# Tuning a minibinder against a putative pre-16S rRNA nuclease

How do you grip a surface where long, flexible charged side chains are mixed in with alanines, serines and scattered hydrophobic groups? Covering nonpolar atoms pays, but stripping water from a neighbouring charge costs energy unless it finds a partner. That was the problem posed by a helix and its nearby loops on a putative pre-16S rRNA nuclease from a Gammaproteobacteria bacterium.

Target sequence: MKEVRTVLAFDFGLKRIGIAAGDTVTATAAPRPAAAVHQSGPDWQAIGREVRALGPRRLVVGAPYNADGSPGALAPAARRFAAELERRFGLPVEMVDERYSSVEASAALKARRASGGRRRRIQREDIDSTAAAIILERWFAGEGQ

Starting binder, 67 residues: SDRKALKLFREFRKAKTPKARLKAYRKFRRYLKRQAKKTKDPDDKMLYKKMTYLLEYNVAEERRRNQ

Modelled complex:
Amino acid sequence: MKEVRTVLAFDFGLKRIGIAAGDTVTATAAPRPAAAVHQSGPDWQAIGREVRALGPRRLVVGAPYNADGSPGALAPAARRFAAELERRFGLPVEMVDERYSSVEASAALKARRASGGRRRRIQREDIDSTAAAIILERWFAGEGQ
Amino acid sequence: SDRKALKLFREFRKAKTPKARLKAYRKFRRYLKRQAKKTKDPDDKMLYKKMTYLLEYNVAEERRRNQ
């Protein structure tokens, strides 16, 4: 039995950062409350609360890359965010391709609504955190291969 | 499963050649736009519109960078 590992994933954005937590043993991911991005930068207090509460061993950041693997327009800001995460929390940080994760998150949320009984209004945070969960699920699939 | 938007998204992501990718993109985009017009539920309509916008944005960014 492999050691249980908690991982947090971040869907980096200039206005909001989606957050998800996952368990490497079960390969499952679940959305967490998103963090705001203020003029002074990310809400590091909110991010720190999630890190302390969940005790992750590794962090994952979605990087906006093109289909050919070249960096996208947000890549420098995402790299700076990843570096700051490592500096602040002393945890290894890995970047993964997330360019279409918000498209996939929206499609998954739509599919869930079609199959579910009760419907509620969709919040912007739901989409961001679902995208973070998709990032983490892809990271698990890469680790399991 | 019978989740059409996810299926079309995955076909688009799997396409390996520029011709196949463009064909999958057009099919997916057409479906999303059609659903955005037909769908009555405001949250579902918003999801279709958001998917369309993000798909178009990311594909346009890819084309601009390849110029």

Every structure and binding effect here is a computed best guess, and none was measured. In each round, a script made one or two swaps in the working design, meaning the best binder so far, and the variant was compared with that design.

## Round 1: L22E and M51I

The binder took on L22E and M51I, and the predicted result was a loss of binding. The swaps put a charge in helix 2 and a branched side chain in helix 3. Neither the start nor the variant could be placed reliably on the target, so contacts could not explain the loss. The start remained the working design.

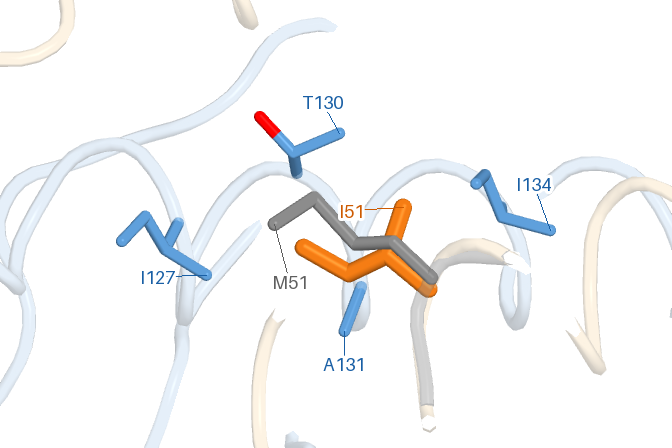
M51I with the old binder laid onto the new pose, showing the old side chain in gray, the new in orange, and target I127, T130, A131 and I134 in blue. Throughout, dashed lines are the polar contacts of just the one model drawn; some don't hold up in repeat predictions, and the text doesn't count them.

## Round 2: A5P and M46F

With A5P and M46F in the binder, predicted binding went up. A credible complex appeared, with P5 in helix 1 resting on target A107 and F46 in helix 3 against target R124 and I127. A phenyl ring can cover both an isoleucine and the hydrocarbon stem of an arginine, while proline often fits a helix's first turn. Either could have helped, and both were kept.

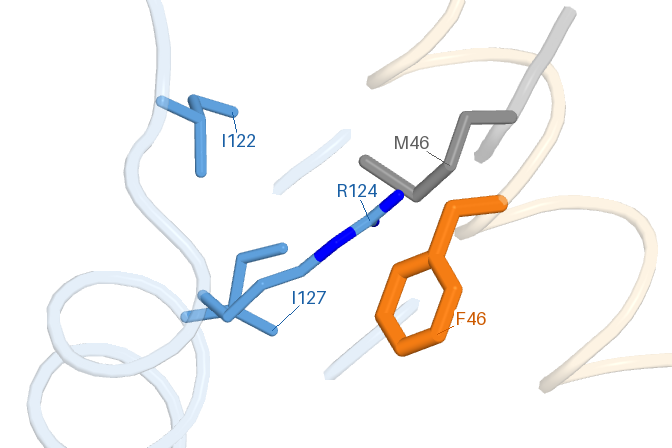
M46F beside target I122, R124 and I127.

## Round 3: L54H

The thing to know about L54H is that it strengthened the modelled interaction. Leucine and histidine both lay against target S102 from helix 3, but a polar ring may be the better neighbour for a serine. Elsewhere, binder D2 gained contact with target R113 and a hydrogen bond to the backbone of target A114, and binder D43 formed a salt bridge with target R121. Binder L6 left target A108. The benefit may therefore have been partly indirect. H54 was carried forward.

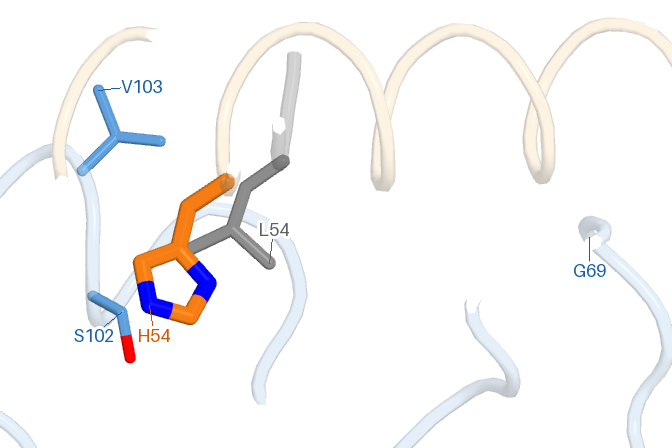
L54H with target G69, S102 and V103.

## Round 4: M51I

The binder was changed by M51I alone, and what followed was weaker predicted binding. Either residue touched target S106 and A107. However, binder F46 lost target R124 and binder L47 lost target S106 and I127, although H54 picked up target V103. Isoleucine branches close to the backbone and may have seated helix 3 less well than flexible methionine. M51 stayed.

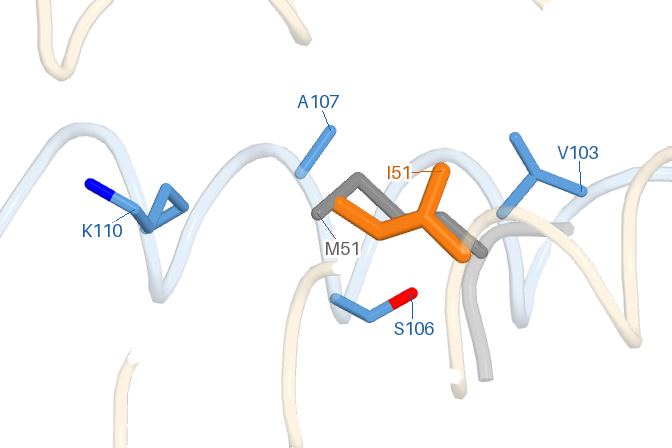
M51I among target V103, S106, A107 and K110.

## Round 5: R13M

Giving the binder R13M brought a computed improvement in binding. In helix 1, R13 had leaned on target Y100 while holding its positive charge near target R138. Methionine kept the tyrosine contact without that likely repulsion. Binder N58 also gained a backbone hydrogen bond to target Y100, while the bridge from D43 to target R121 disappeared. M13 joined the working design.

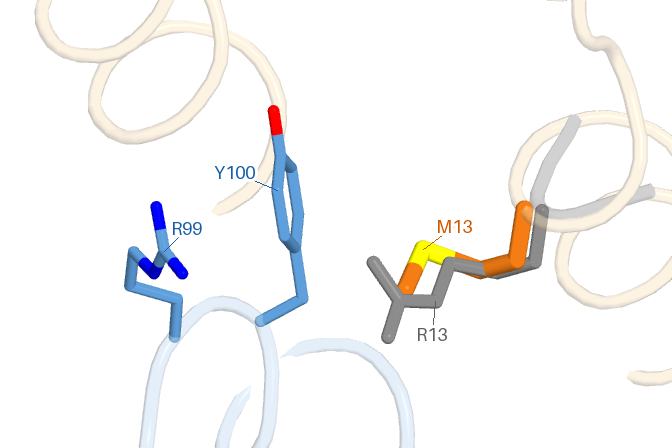
R13M next to target R99 and Y100.

## Round 6: R26L and N58E

When R26L and N58E went in, expected binding rose. Position 26, in helix 2, had no lasting contact with the target either way. In helix 3, E58 kept the asparagine's packing and hydrogen bonds with target Y100 and also reached target R99, plausibly a good neighbour for a longer, acidic side chain. Binder D2 lost its packing against target K110. Neither swap was tested alone, and both were retained.

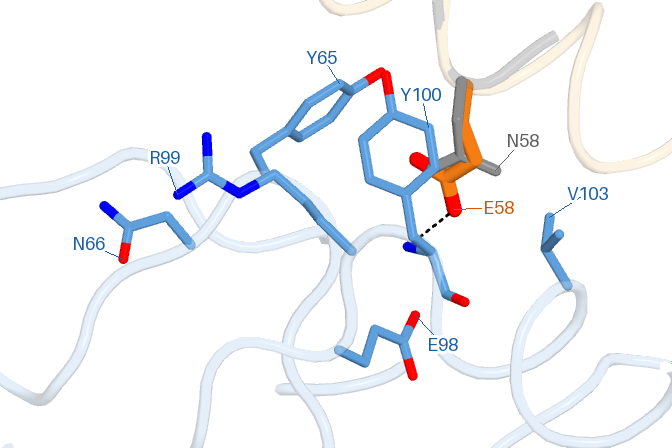
N58E with target Y65, N66, E98, R99, Y100 and V103.

## Round 7: D43F and L47Y

Together, D43F and L47Y greatly weakened the predicted interaction. In helix 3, D43 had made a salt bridge with target R113 and a hydrogen bond to the backbone of target I122. L47 had nestled among target S106, L109, K110, I122 and I127. With aromatic rings at both positions, no dependable binding arrangement remained, perhaps through both crowding and lost polar bonds. The pair was dropped.

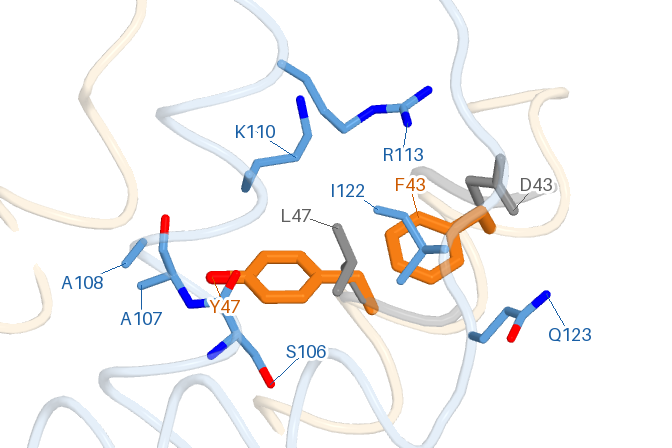
D43F and L47Y, with the variant laid onto the earlier pose, near target S106, K110, R113 and I122.

## Round 8: L6F and L55R

The swaps were L6F and L55R, and severe impairment of modelled binding followed. L6 in helix 1 had rested on target A107, while L55 in helix 3 only grazed target Y100 and V103. Neither replacement held a contact. The binder shifted, bringing its F9, F12 and M13 onto target A107, V103 and E104 respectively, while D2 lost its bonds to target K110, A111 and A114. The new packing apparently did not compensate, and both leucines stayed.

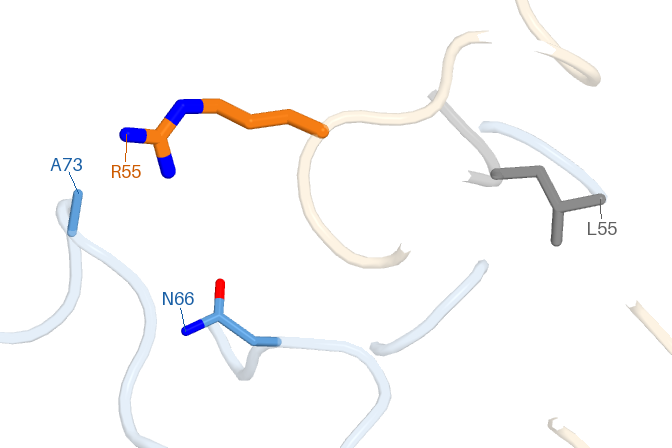
L55R, with the old binder laid onto the new pose, near target N66 and A73.

## Round 9: D44S and F46W

Taking on D44S and F46W cost the binder a great deal of predicted binding. D44 in helix 3 had formed salt bridges with target K110 and R113, whereas serine only touched and hydrogen-bonded to the lysine. W46 met the same target residues as F46, namely I122, R124 and I127. Binder D2 also lost its hydrogen bond to target A114. The missing charge was the more visible explanation, but tryptophan's bulk could not be excluded. Neither swap was kept.

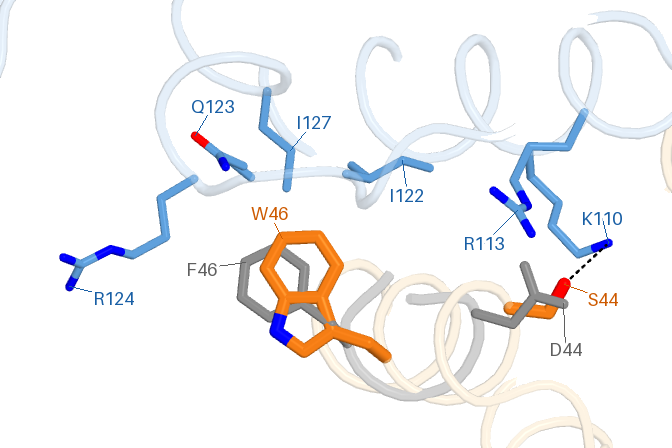
F46W and D44S with target K110, R113, I122, R124 and I127.

## Round 10: D43L and R65W

With D43L and R65W, computed binding fell steeply. L43 still touched target R113 and R121 but could form neither the aspartate's salt bridge nor its hydrogen bond. Late in helix 3, R65W removed a positive charge near target R99 and traded contact with target Y65 for target S70. Binder D2 lost its hydrogen bonds to target A111 and A114, and F46 left target I122. Any relief of repulsion seemed outweighed, and the variant was discarded.

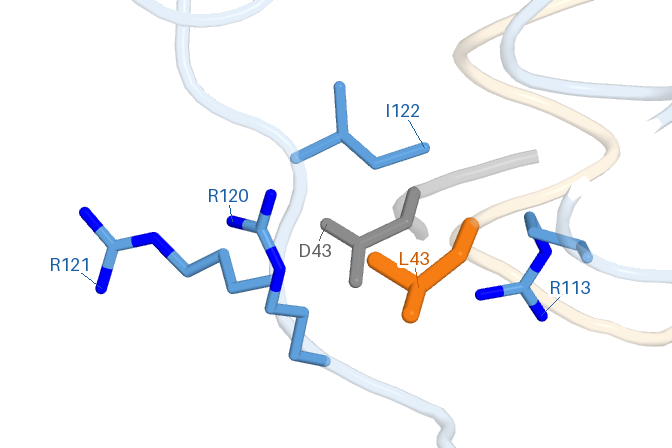
D43L beside target R113, R120, R121 and I122.

## Round 11: F12H and E58D

The point about F12H and E58D is that they sharply weakened the expected interaction. F12 in helix 1 and E58 had both contacted target Y100, and the variant no longer docked convincingly. A more polar ring and a shorter acid may each have loosened the hold around that tyrosine. The working design was unchanged.

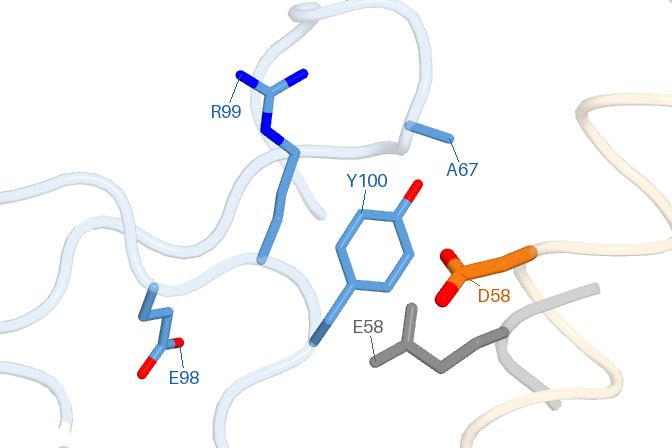
E58D with target A67, E98, R99 and Y100.

## Round 12: D43V

The binder was changed by D43V, and a large drop in predicted binding followed. Valine still lay against target R113 and I122, but the salt bridge, the hydrogen bond and the contact with target R121 were gone. This single swap suggested that aspartate's polar bonds mattered, though valine's poor fit in helices may have contributed. D43 stayed.

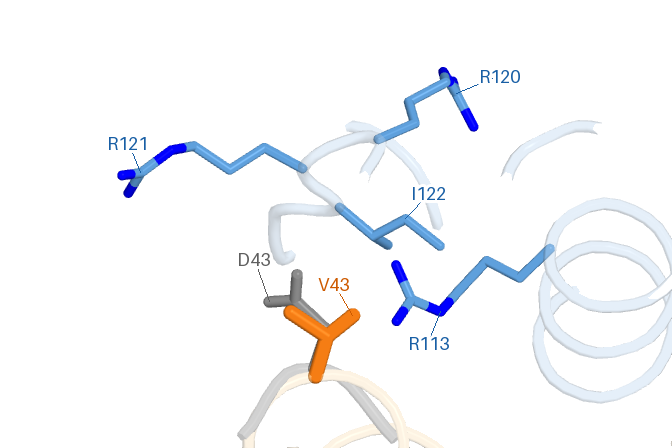
D43V near target R113, R120, R121 and I122.

## Round 13: E58F

When the binder took on E58F, the result was a heavy loss of modelled binding. Phenylalanine touched target Y100 but gave up the hydrogen bonds to it and the contact with target R99. Ring packing was apparently a poor substitute for those interactions, and E58 was retained.

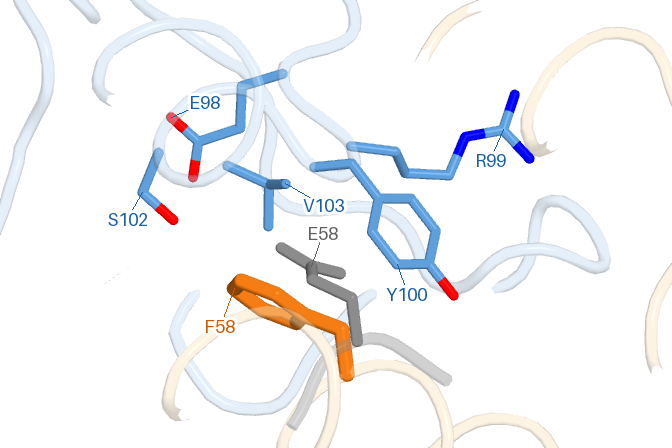
E58F with target E98, R99, Y100, S102 and V103.

## Round 14: M51I and E58D

Once M51I and E58D were made, predicted binding went far down. I51 still met target S106 and A107. D58 kept the hydrogen bonds with target Y100 but no longer reached target R99. Binder D43 lost its hydrogen bond to target I122 and L47 again left target S106, while R65 gained target A67. M51I had already hurt an earlier design, so the shorter acid's share was uncertain. Both were rejected.

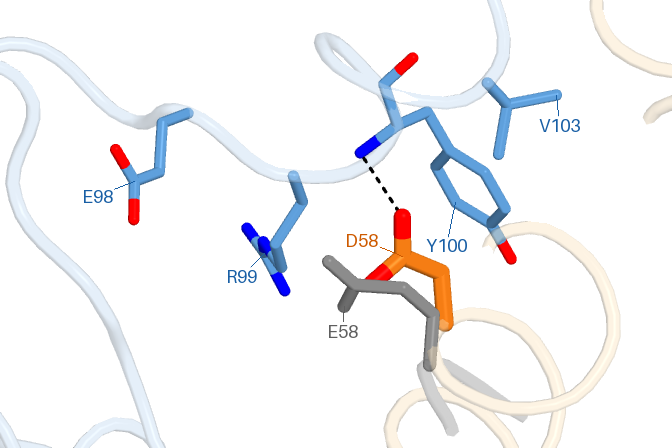
E58D beside target E98, R99, Y100 and V103.

## Round 15: D2Q and E58K

What D2Q and E58K did was weaken the computed interaction drastically. From the binder's N-terminal loop, D2 had bridged to target K110 and hydrogen-bonded to the backbone of target A111 and A114. The variant had no trustworthy placement. Neutralizing D2 and reversing the charge that had faced target R99 were both plausible causes, and neither swap was carried forward.

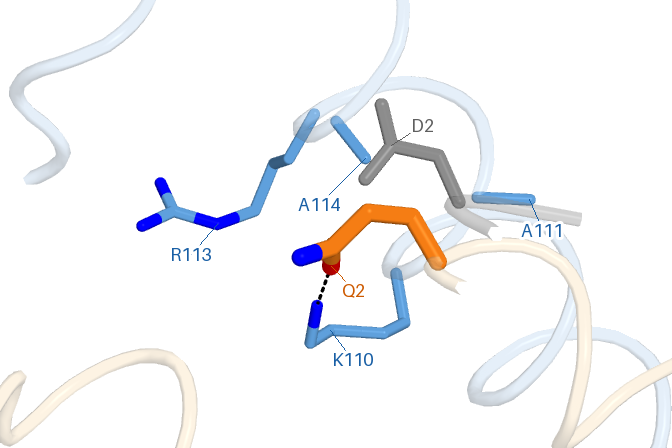
D2Q with target K110, A111, R113 and A114.

## Round 16: F12I and F28I

The binder received F12I and F28I, and much poorer predicted binding followed. F12 had covered target Y100, and F28 had reached target V103 from helix 2. No reliable complex emerged with the isoleucines. Since these are hydrophobic too, the rings' shape and reach probably mattered, at the interface or within the binder's own core. Both phenylalanines stayed.

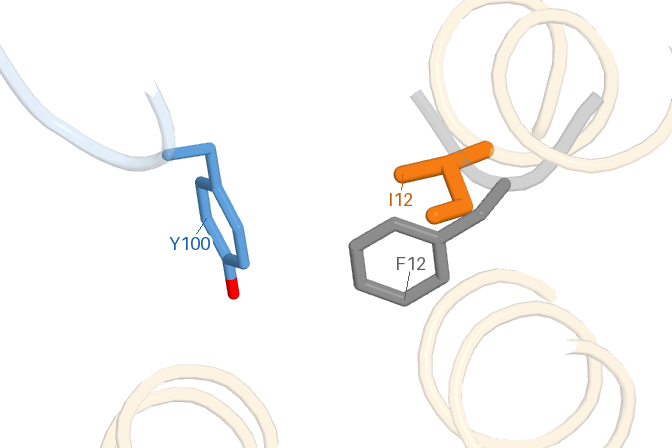
F12I, with the variant laid onto the earlier pose, beside target Y100.

## Round 17: L47Y

Giving the binder L47Y alone produced a large loss of expected binding. Tyrosine kept target L109 and I122 and added target R113, but lost target S106, K110 and I127. Binder P5 also left target A107, and the hydrogen bonds from D2 to target A111 and from D43 to target I122 broke. The ring was probably too large for the leucine's niche, and may have contributed to the loss in round 7. L47 stayed.

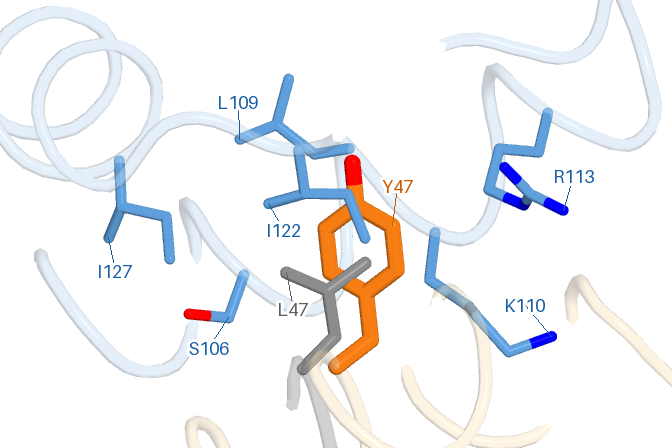
L47Y among target S106, L109, K110, R113, I122 and I127.

## The resulting design

The best design overall came from round 6 and carried A5P, R13M, R26L, M46F, L54H and N58E. It was predicted to bind far better than the start, with a confidently modelled interface.

Final sequence: SDRKPLKLFREFMKAKTPKARLKAYLKFRRYLKRQAKKTKDPDDKFLYKKMTYHLEYEVAEERRRNQ

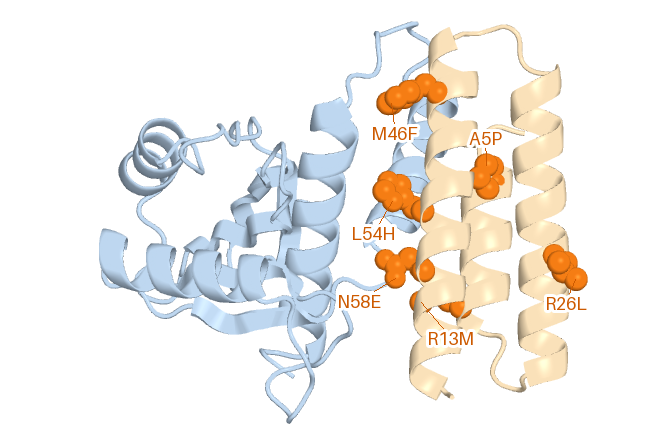
The whole final complex, with the target in pale blue, the binder in pale orange and side chains that differ from the start as orange spheres.

## What this target wants

The predictions favored acids facing the target's basic residues: binder D2, D41, D43 and D44 around target K110 and R113, and binder E58 beside target R99 and Y100. Single swaps supported D43 and E58. The evidence for D2 and D44 came from paired swaps, and D41 was never varied.

Between those polar anchors, they favored closely fitted packing: leucine at binder position 47 against target L109, I122 and I127, methionine at 51 over target S106 and A107, and histidine at 54 by target S102. Around target Y100, methionine suited binder position 13 better than arginine. Phenylalanines at binder positions 12, 28 and 46 and proline at 5 also looked useful, though only from paired swaps.

The changes to avoid, according to the predictions, were hydrophobic replacements for the binder's acids at 43 and 58, a bulky tyrosine at 47, a branched isoleucine at 51 and, more tentatively, positive charge at 13 or 58 near the target's arginines.